# Mutating a nanobody against a nuclear transport factor 2 family protein

The target is a nuclear transport factor 2 family protein from Reichenbachiella sp.

Target sequence: MNINEIAEKLAAYCREGNWSGAQEALYAENAVSLEPAGAPNERTEGLEAIKKKGEDFDKMIEKVHSVKISEPLVADRFFTLTTFMEADFIGMGKITMEEVCVYEVADGKIVKEQFFYTPAPQG

Starting nanobody, numbered sequentially along the chain: QVQLQESGGGLVQPGGSLRLSCAASGSISSINAMGWYRQAPGKQREPVAISAEGRPPRYAEPVKGRFTISRDNAQNKVYLQMNSLKPEDTAVYYCWLGQLPRIVESWGQGTQVTVSS

Predicted starting complex, target first:
């Protein structure tokens, strides 16, 4: 599967709210997930751990109001998209989140995901 | 990884009071909620009280008016003042932290609260 096909499939999974399906279909077993410097769980190694991170995030959601995913942009072995989510979170009410997501592809699989957003200060 | 340390559990008579404390250490996002869950023998773990900055506390119906959650954001501590305790409040009480975005739930080891004469 070439990078353009991977990028389109990932975007399609995300628009359906099916992050776990994307991870199962498109990620390498040894994939790495990076959060911004200073964020908790800055680095997560391995698809099993990435799935667990996603499951734990899903448990925090009481209700999804909106999810919007940009068209992918591809260059070399990388592609990027932006995500927007508006959802009710346990104890925190309605939260709007936006991020830039960058993915690296090798051997027909996603081998790295990296998220960019402003981490909240430790408080 | 965040570590949660509870204290303040114990044995108390019906009608009595206890104050639970929980301290969180480690890297904590400013977008978070802290609170308390409990698990009585033979029952599922259930939410008791949850607090997040800038929002009213949320309470389970059985504890409204009797329990008060408060939080020290500067020290990342959460407290549960439990008044007018009843035998049905007997449970292991767990400190809980939820963080966003991408952050999972964190749980303390639990503290036993027993309401009995």
């Amino acid at each position: 599967m070439n990078i353009n096909e991977i990028a389109e499939k990932l975007a399609a999974y995300c628009r359906e709210g099916n992050w776990s399906g994307a991870q199962e279909a498109l990620y390498a077993e040894n994939a790495v997930s990076l959060e911004p410097a200073g964020a908790p769980n800055e680095r997560t190694e391995g698809l099993e751990a990435i799935k667990k991170k996603g499951e734990d995030f899903d448990k925090m959601i009481e209700k999804v109001h909106s999810v919007k995913i940009s068209e992918p942009l591809v260059a070399d072995r990388f592609f990027t998209l932006t995500t927007f989510m508006e959802a009710d979170f346990i104890g925190m009410g309605k939260i709007t989140m936006e991020e830039v997501c960058v993915y690296e592809v090798a051997d027909g699989k996603i081998v790295k995901e990296q998220f960019f957003y402003t981490p909240a200060p430790q408080g | 990884q965040v570590q949660l340390q509870e204290s303040g559990g114990g044995l108390v008579q019906p009608g009595g009071s206890l104050r639970l404390s929980c301290a969180a250490s480690g890297s904590i996002s400013s977008i978070n909620a802290m609170g308390w869950y409990r698990q009585a023998p033979g029952k599922q773990r259930e939410p008791v009280a949850i607090s997040a900055e800038g929002r009213p506390p949320r309470y389970a119906e059985p504890v409204k008016g009797r329990f008060t959650i408060s939080r020290d954001n500067a020290q990342n501590k959460v407290y549960l003042q439990m008044n007018s305790l009843k035998p049905e409040d007997t449970a292991v009480y767990y400190c809980w932290l939820g963080q966003l975005p991408r952050i999972v739930e964190s749980w303390g080891q639990g503290t036993q609260v027993t309401v009995s004469s």

All structures and binding changes here are computed predictions, not measurements.

## 1. S30F+L100W+I103V

The starting design is the first running best. It has no reliable pose, so the contacts of its Ser30 (CDR1), Leu100 and Ile103 (CDR3) are unknown. Relative to the running best, S30F+L100W+I103V makes the predicted interaction weaker. The mutant cannot be placed reliably either, leaving the loss unexplained.

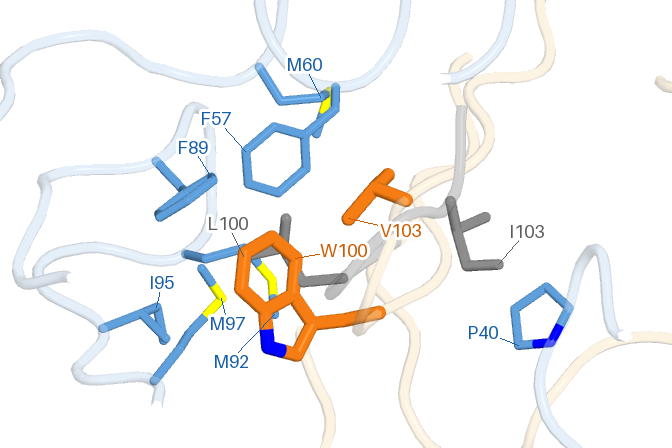
L100W and I103V near target Phe57, Met60, Phe89 and Met92, with old side chains gray, new ones orange and target residues blue. Only one of the repeated predictions is pictured each time, with dashes for its possible hydrogen bonds; the description keeps to bonds found in a majority of the models.

## 2. S30D+P101G+R102Y

Binder Ser30 changes along with Pro101 and Arg102 in CDR3, none of which has known contacts. There is reason to expect that S30D+P101G+R102Y makes binding weaker. The pose remains uncertain. A more flexible CDR3 or a more negative charge could be responsible, but the effects cannot be separated.

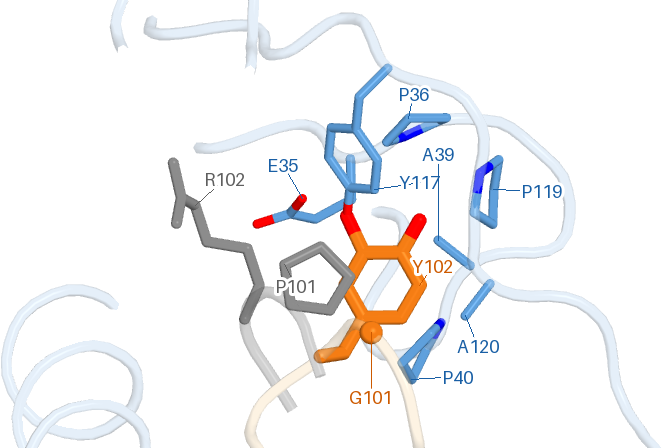
R102Y and P101G with target Glu35, Pro40 and Tyr117.

## 3. A52W+R55H

Binder Ala52 and Arg55 sit in CDR2, with no established partners. A52W+R55H is expected to weaken binding. No trustworthy pose emerges to show what the two new rings do.

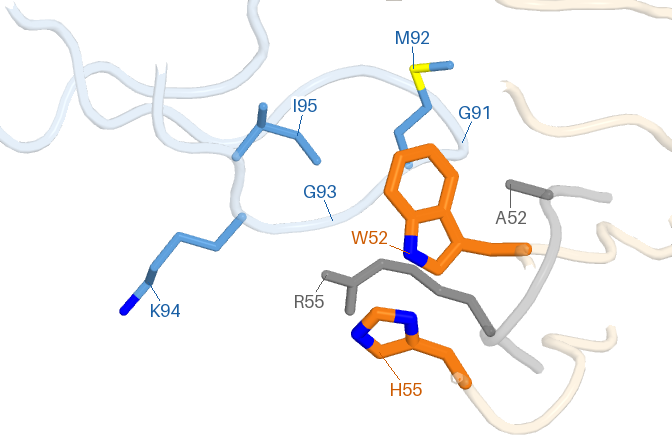
A52W and R55H beside the target stretch from Gly91 to Ile95.

## 4. L100F

Binder Leu100, whose contacts are undefined, becomes aromatic. In the L100F mutant, predicted recognition of the target is about equal to that of the running best. Placement is still unresolved. Exchanging one sizeable hydrophobic side chain for another seems tolerated here, but the mutation is not kept.

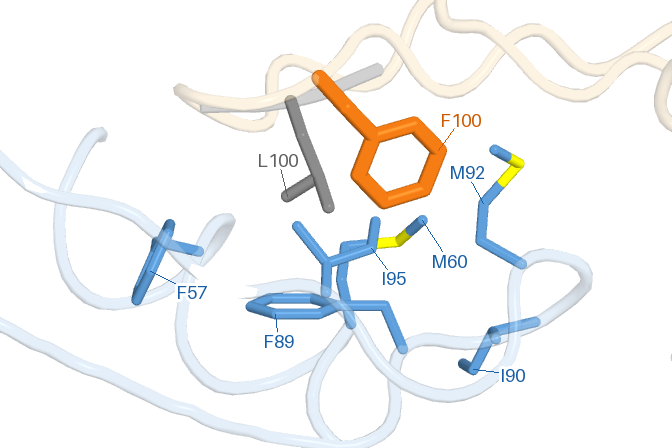
L100F with target Phe57, Met60, Phe89 and Met92.

## 5. A52L+P101S+V104K

Binder Ala52 in CDR2 and Pro101 and Val104 in CDR3 have no assignable contacts. Under A52L+P101S+V104K, interaction with the target is predicted to be disfavoured. A more polar CDR3 may contribute, although three mutations without a dependable pose permit only a guess.

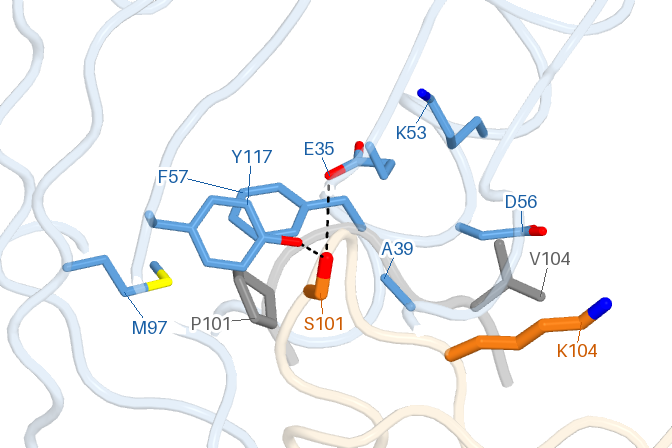
P101S and V104K with target Glu35, Lys53, Asp56 and Tyr117.

## 6. L100G

Binder Leu100, still without known partners, loses its side chain. After L100G, the binder likely binds more loosely, according to the prediction. No contacts can be assigned. Since phenylalanine is tolerated, this position may need hydrophobic bulk or a backbone less flexible than glycine's.

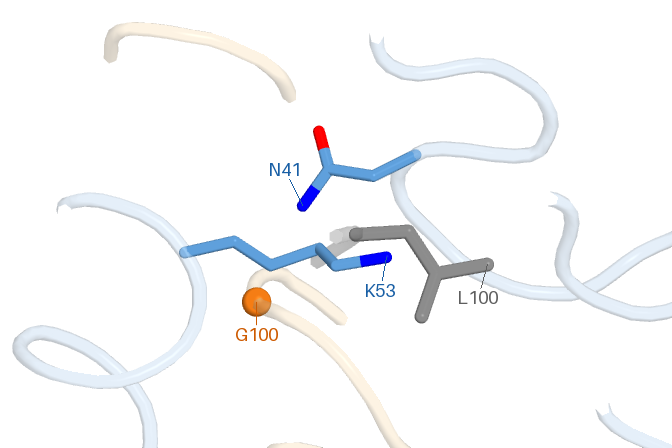
L100G near target Asn41 and Lys53, with the earlier binder laid onto the mutant's pose.

## 7. S29F

Binder Ser29 is a small polar CDR1 residue with undefined contacts. Relative to the running best, S29F makes the predicted interaction stronger.

A credible pose now appears, with Phe29 against target Gly38, Ala39, Pro40, Tyr117 and Pro119. Its ring probably anchors CDR1 by spanning the largely nonpolar surfaces of two target loops, which serine cannot do. This mutant becomes the running best.

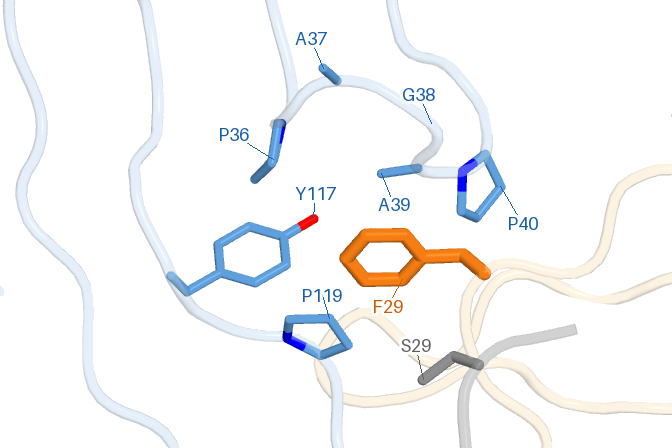
S29F among target Gly38, Ala39, Pro40, Tyr117 and Pro119, with the earlier binder laid onto the mutant's pose.

## 8. E53T+R102T+E105D

Binder Glu53 (CDR2) hydrogen-bonds to the backbone of target Gly123. In CDR3, Arg102 forms salt bridges with target Glu35 and Glu99 and lies against Phe115 and Tyr117, while binder Glu105 touches target Met60. There is reason to expect that E53T+R102T+E105D makes binding much weaker.

The pose becomes unreliable. Threonine has neither the charge nor the reach to bridge the target glutamates, a plausible cause, though the other mutations may contribute.

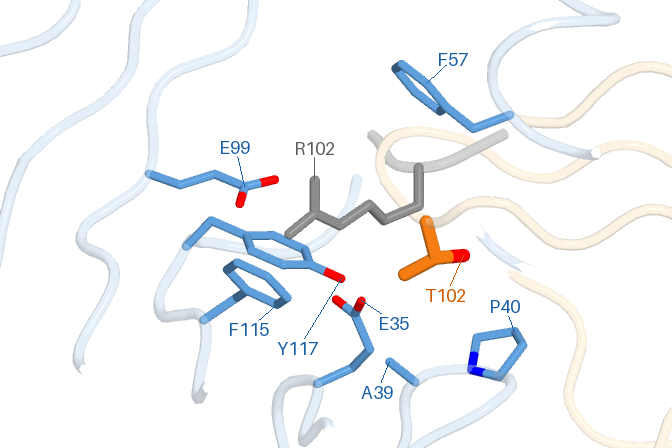
R102T with target Glu35, Glu99, Phe115 and Tyr117.

## 9. F29V+P101F+I103V

Binder Phe29 spans the two target loops, Pro101 rests on target Tyr117, and Ile103 meets target Met60, Phe89 and Met92. F29V+P101F+I103V is expected to weaken binding.

The mutant has no dependable placement. Removing the ring that first gave a credible pose may be enough to explain this, but F29V is not tested alone.

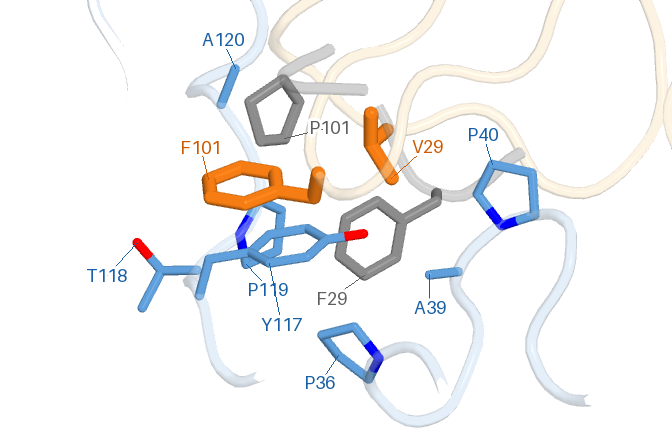
F29V and P101F near target Pro40, Tyr117 and Pro119, with the mutant laid onto the earlier design's pose.

## 10. S30A+L100I+I103A

Binder Ser30 hydrogen-bonds to the backbone of target Ala120, Leu100 touches target Ile95, and Ile103 meets target Met60, Phe89 and Met92. In the S30A+L100I+I103A mutant, predicted recognition is greatly improved over the running best.

Ala30 now touches target Pro119, Ile100 meets target Ile95 and Ala120, and Ala103 retains target Met60 and Phe89. Binder Arg55 reaches target Gly93, while binder Ala33 leaves target Met92 and binder Glu53 loses its hydrogen bond. Smaller or reshaped nonpolar side chains may seat the loops better, though no single mutation can take the credit. All three join S29F in the running best.

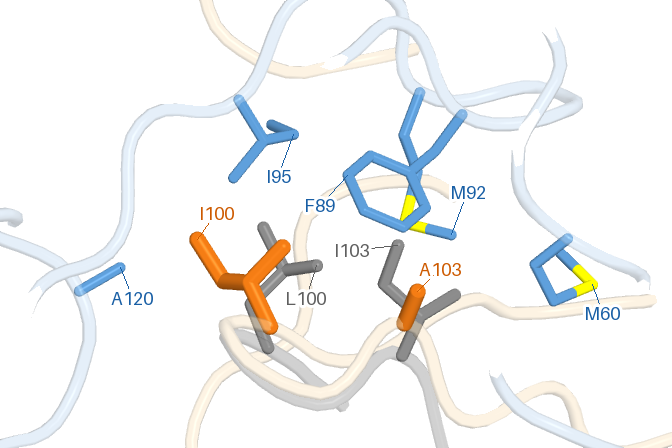
I103A and L100I with target Met60, Phe89, Met92, Ile95 and Ala120.

## 11. F29Y+G98H+R102K

Binder Phe29 lies across target Gly38 to Pro40 and Tyr117 to Pro119. In CDR3, Gly98 grazes target Met92, and Arg102 pairs with target Glu35 and Glu99. Under F29Y+G98H+R102K, interaction is predicted to be strongly disfavoured.

No reliable pose remains. The added hydroxyl may suit the nonpolar patch poorly, histidine may crowd the interface, or lysine may fail to span both glutamates as arginine's broad tip can.

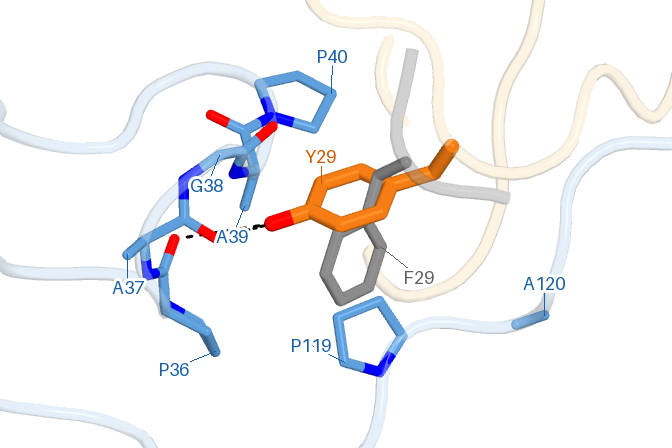
F29Y with target Pro36 to Pro40, Pro119 and Ala120.

## 12. F29I

Only binder Phe29 changes, where it covers the target loops bearing Pro40 and Tyr117. After F29I, the modelled binder likely binds far more loosely.

The pose shifts, and Ile29 merely brushes target Pro40, Pro119, Ala120 and Gln122. Binder Ala30 gains a backbone hydrogen bond with target Ala120 but leaves Pro119, and binder Asn32 and Ile50 lose contacts too. Hydrophobicity alone appears insufficient, and the flat ring probably matters.

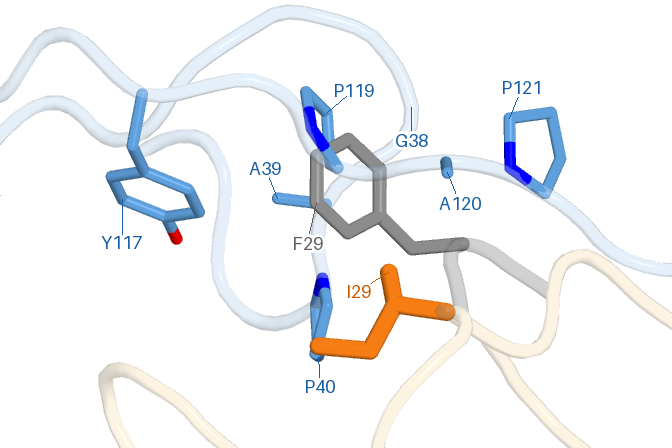
F29I with target Pro40, Tyr117, Pro119 and Ala120.

## 13. I31V+G98P

Binder Ile31 (CDR1) has marginal contact with target Gln122, as binder Gly98 does with target Met92. Relative to the running best, I31V+G98P makes the predicted interaction much weaker.

Val31 stays peripheral, while Pro98 settles against target Met92 and binder Asn32 and Trp96 lose that contact. Other contacts are gained, so the packing does not clearly explain the loss. Proline may distort the base of CDR3.

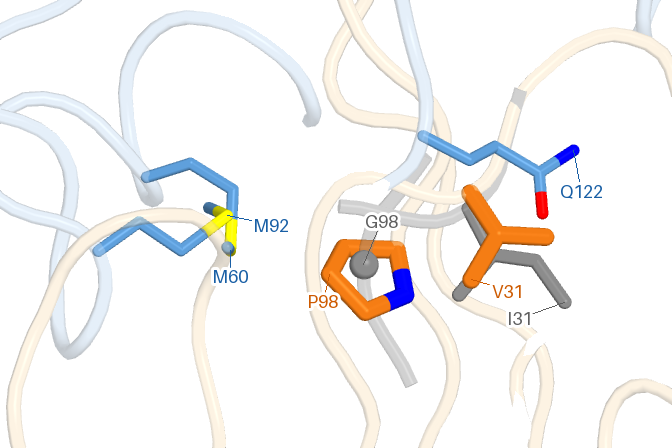
G98P and I31V with target Met60, Met92 and Gln122.

## 14. R58E+G98V

Binder Arg58 (CDR2) has no persistent target contact, and Gly98 only skims target Met92. There is reason to expect that R58E+G98V makes binding stronger.

Val98 contacts target Met60 and Met92. Binder Ala33 and Ile100 also reach that Met92, while binder Ala52 and Trp96 leave it. Valine plausibly fills space between the methionines without proline's backbone restriction or histidine's polar bulk. Glu58 makes no steady contact, but a charge effect cannot be excluded. Both mutations enter the running best.

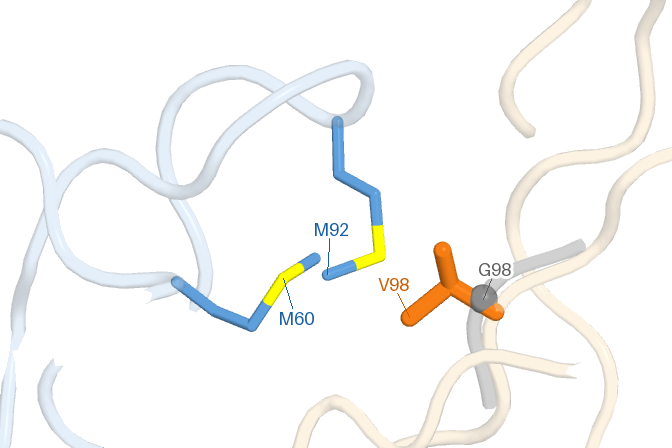
G98V with target Met60 and Met92.

## 15. P101R

Binder Pro101 rests against target Met97 and Tyr117. P101R is expected to weaken binding sharply.

The binder can no longer be placed with confidence. A long, charged side chain probably fits this mostly nonpolar spot poorly, and proline may also hold CDR3 in shape.

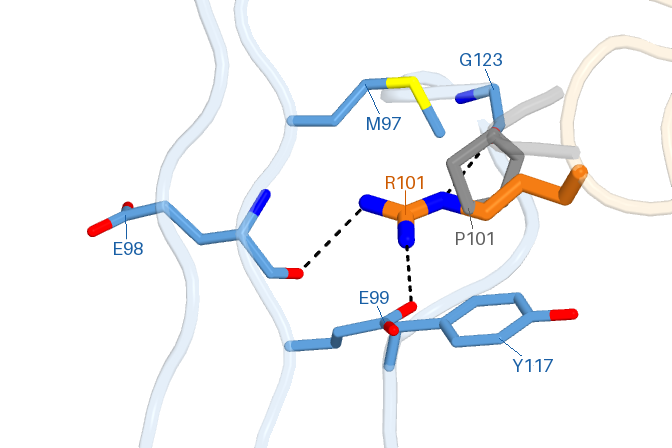
P101R with target Met97, Glu98, Glu99 and Tyr117.

## 16. F29S+I100L+V104T

Binder Phe29 bridges the two target loops, Ile100 touches target Met92, and Val104 touches target Pro40. In the F29S+I100L+V104T mutant, predicted recognition is far poorer than in the running best.

The pose moves, leaving Ser29 in faint contact with target Pro119 to Pro121. Leu100 meets target Phe89, Met92, Ile95 and Met97, and Thr104 keeps target Pro40. Losing the ring is the likeliest cause, consistent with F29I, and the broader packing of Leu100 apparently cannot compensate.

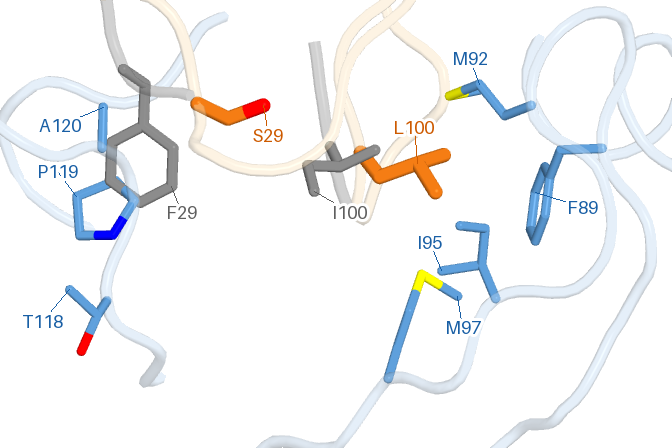
F29S and I100L with target Phe89, Met92, Ile95 and Pro119.

## 17. I50N+P101T+E105M

Binder Ile50 (CDR2) lies on target Gly91, Pro101 on target Met97 and Tyr117, and Glu105 on target Met60. Under I50N+P101T+E105M, interaction is predicted to be heavily disfavoured.

The pose is too uncertain to give new contacts. Losing the proline is a reasonable suspect given P101R, but the other mutations may also be costly.

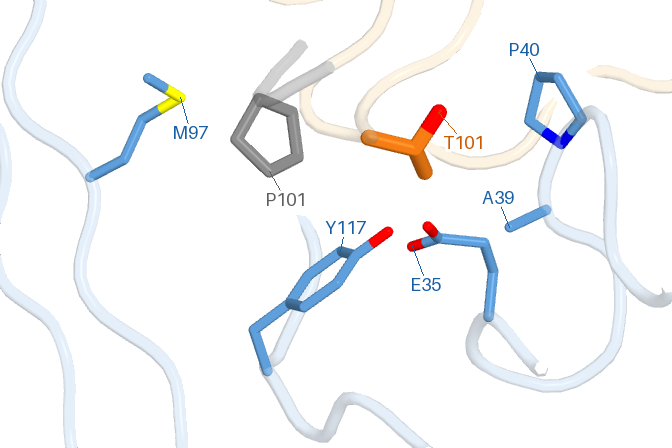
P101T with target Pro40, Met97 and Tyr117.

## 18. V104M

Binder Val104 sits against target Pro40. After V104M, the binder is predicted to bind much more loosely.

Met104 keeps target Pro40 and adds Asn41, while binder Ala33 loses target Met92. These modest changes do not explain so large a loss. Compact, branched valine may support the loop better than flexible methionine.

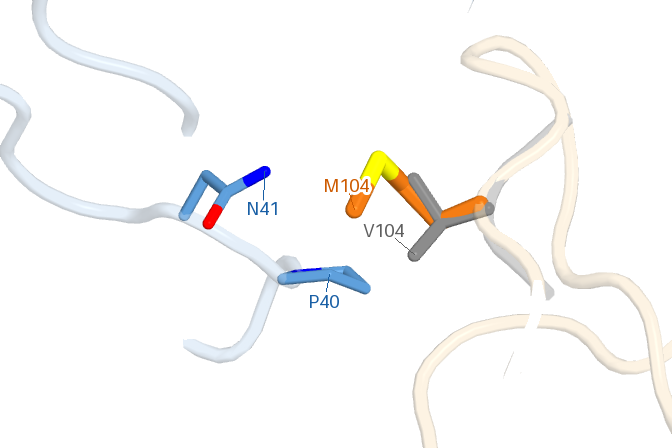
V104M with target Pro40 and Asn41.

## The resulting design

The overall best is mutant 14, carrying S29F+S30A+R58E+G98V+L100I+I103A. It has a confidently modelled interface and is predicted to bind far better than the start.

Final sequence: QVQLQESGGGLVQPGGSLRLSCAASGSIFAINAMGWYRQAPGKQREPVAISAEGRPPEYAEPVKGRFTISRDNAQNKVYLQMNSLKPEDTAVYYCWLVQIPRAVESWGQGTQVTVSS

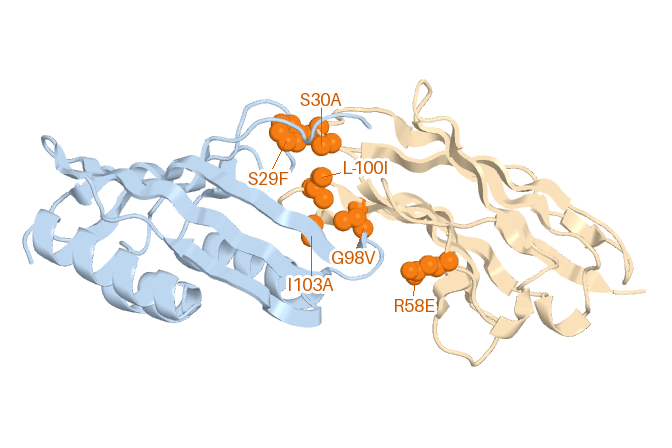
The whole final complex, with the target pale blue, the binder pale orange and side chains that differ from the start as orange spheres.

## What this target wants from a binder

The predictions most clearly favor phenylalanine at binder position 29, lying across the target loops around Ala39 and Pro119. Neither serine nor isoleucine replaces it.

They also favor compact nonpolar CDR3 residues over target Met60, Phe89 and Met92. Binder Val98, Ile100 and Ala103 fill this role, and binder Ala30 sits on target Pro119, although all four are supported only in combination with other mutations. Binder Asn32, Ala33, Ile50 and Arg55 add contacts along target Gly91 to Gly93.

Single mutations support keeping binder Pro101 against target Met97 and Tyr117, and binder Val104 against target Pro40. Binder Arg102 appears well matched to target Glu35 and Glu99, though it is never changed alone.

The predictions argue against removing the ring at binder position 29, and against glycine at 100, arginine at 101 or methionine at 104. With less certainty, they also disfavour proline or histidine at 98 and replacing Arg102.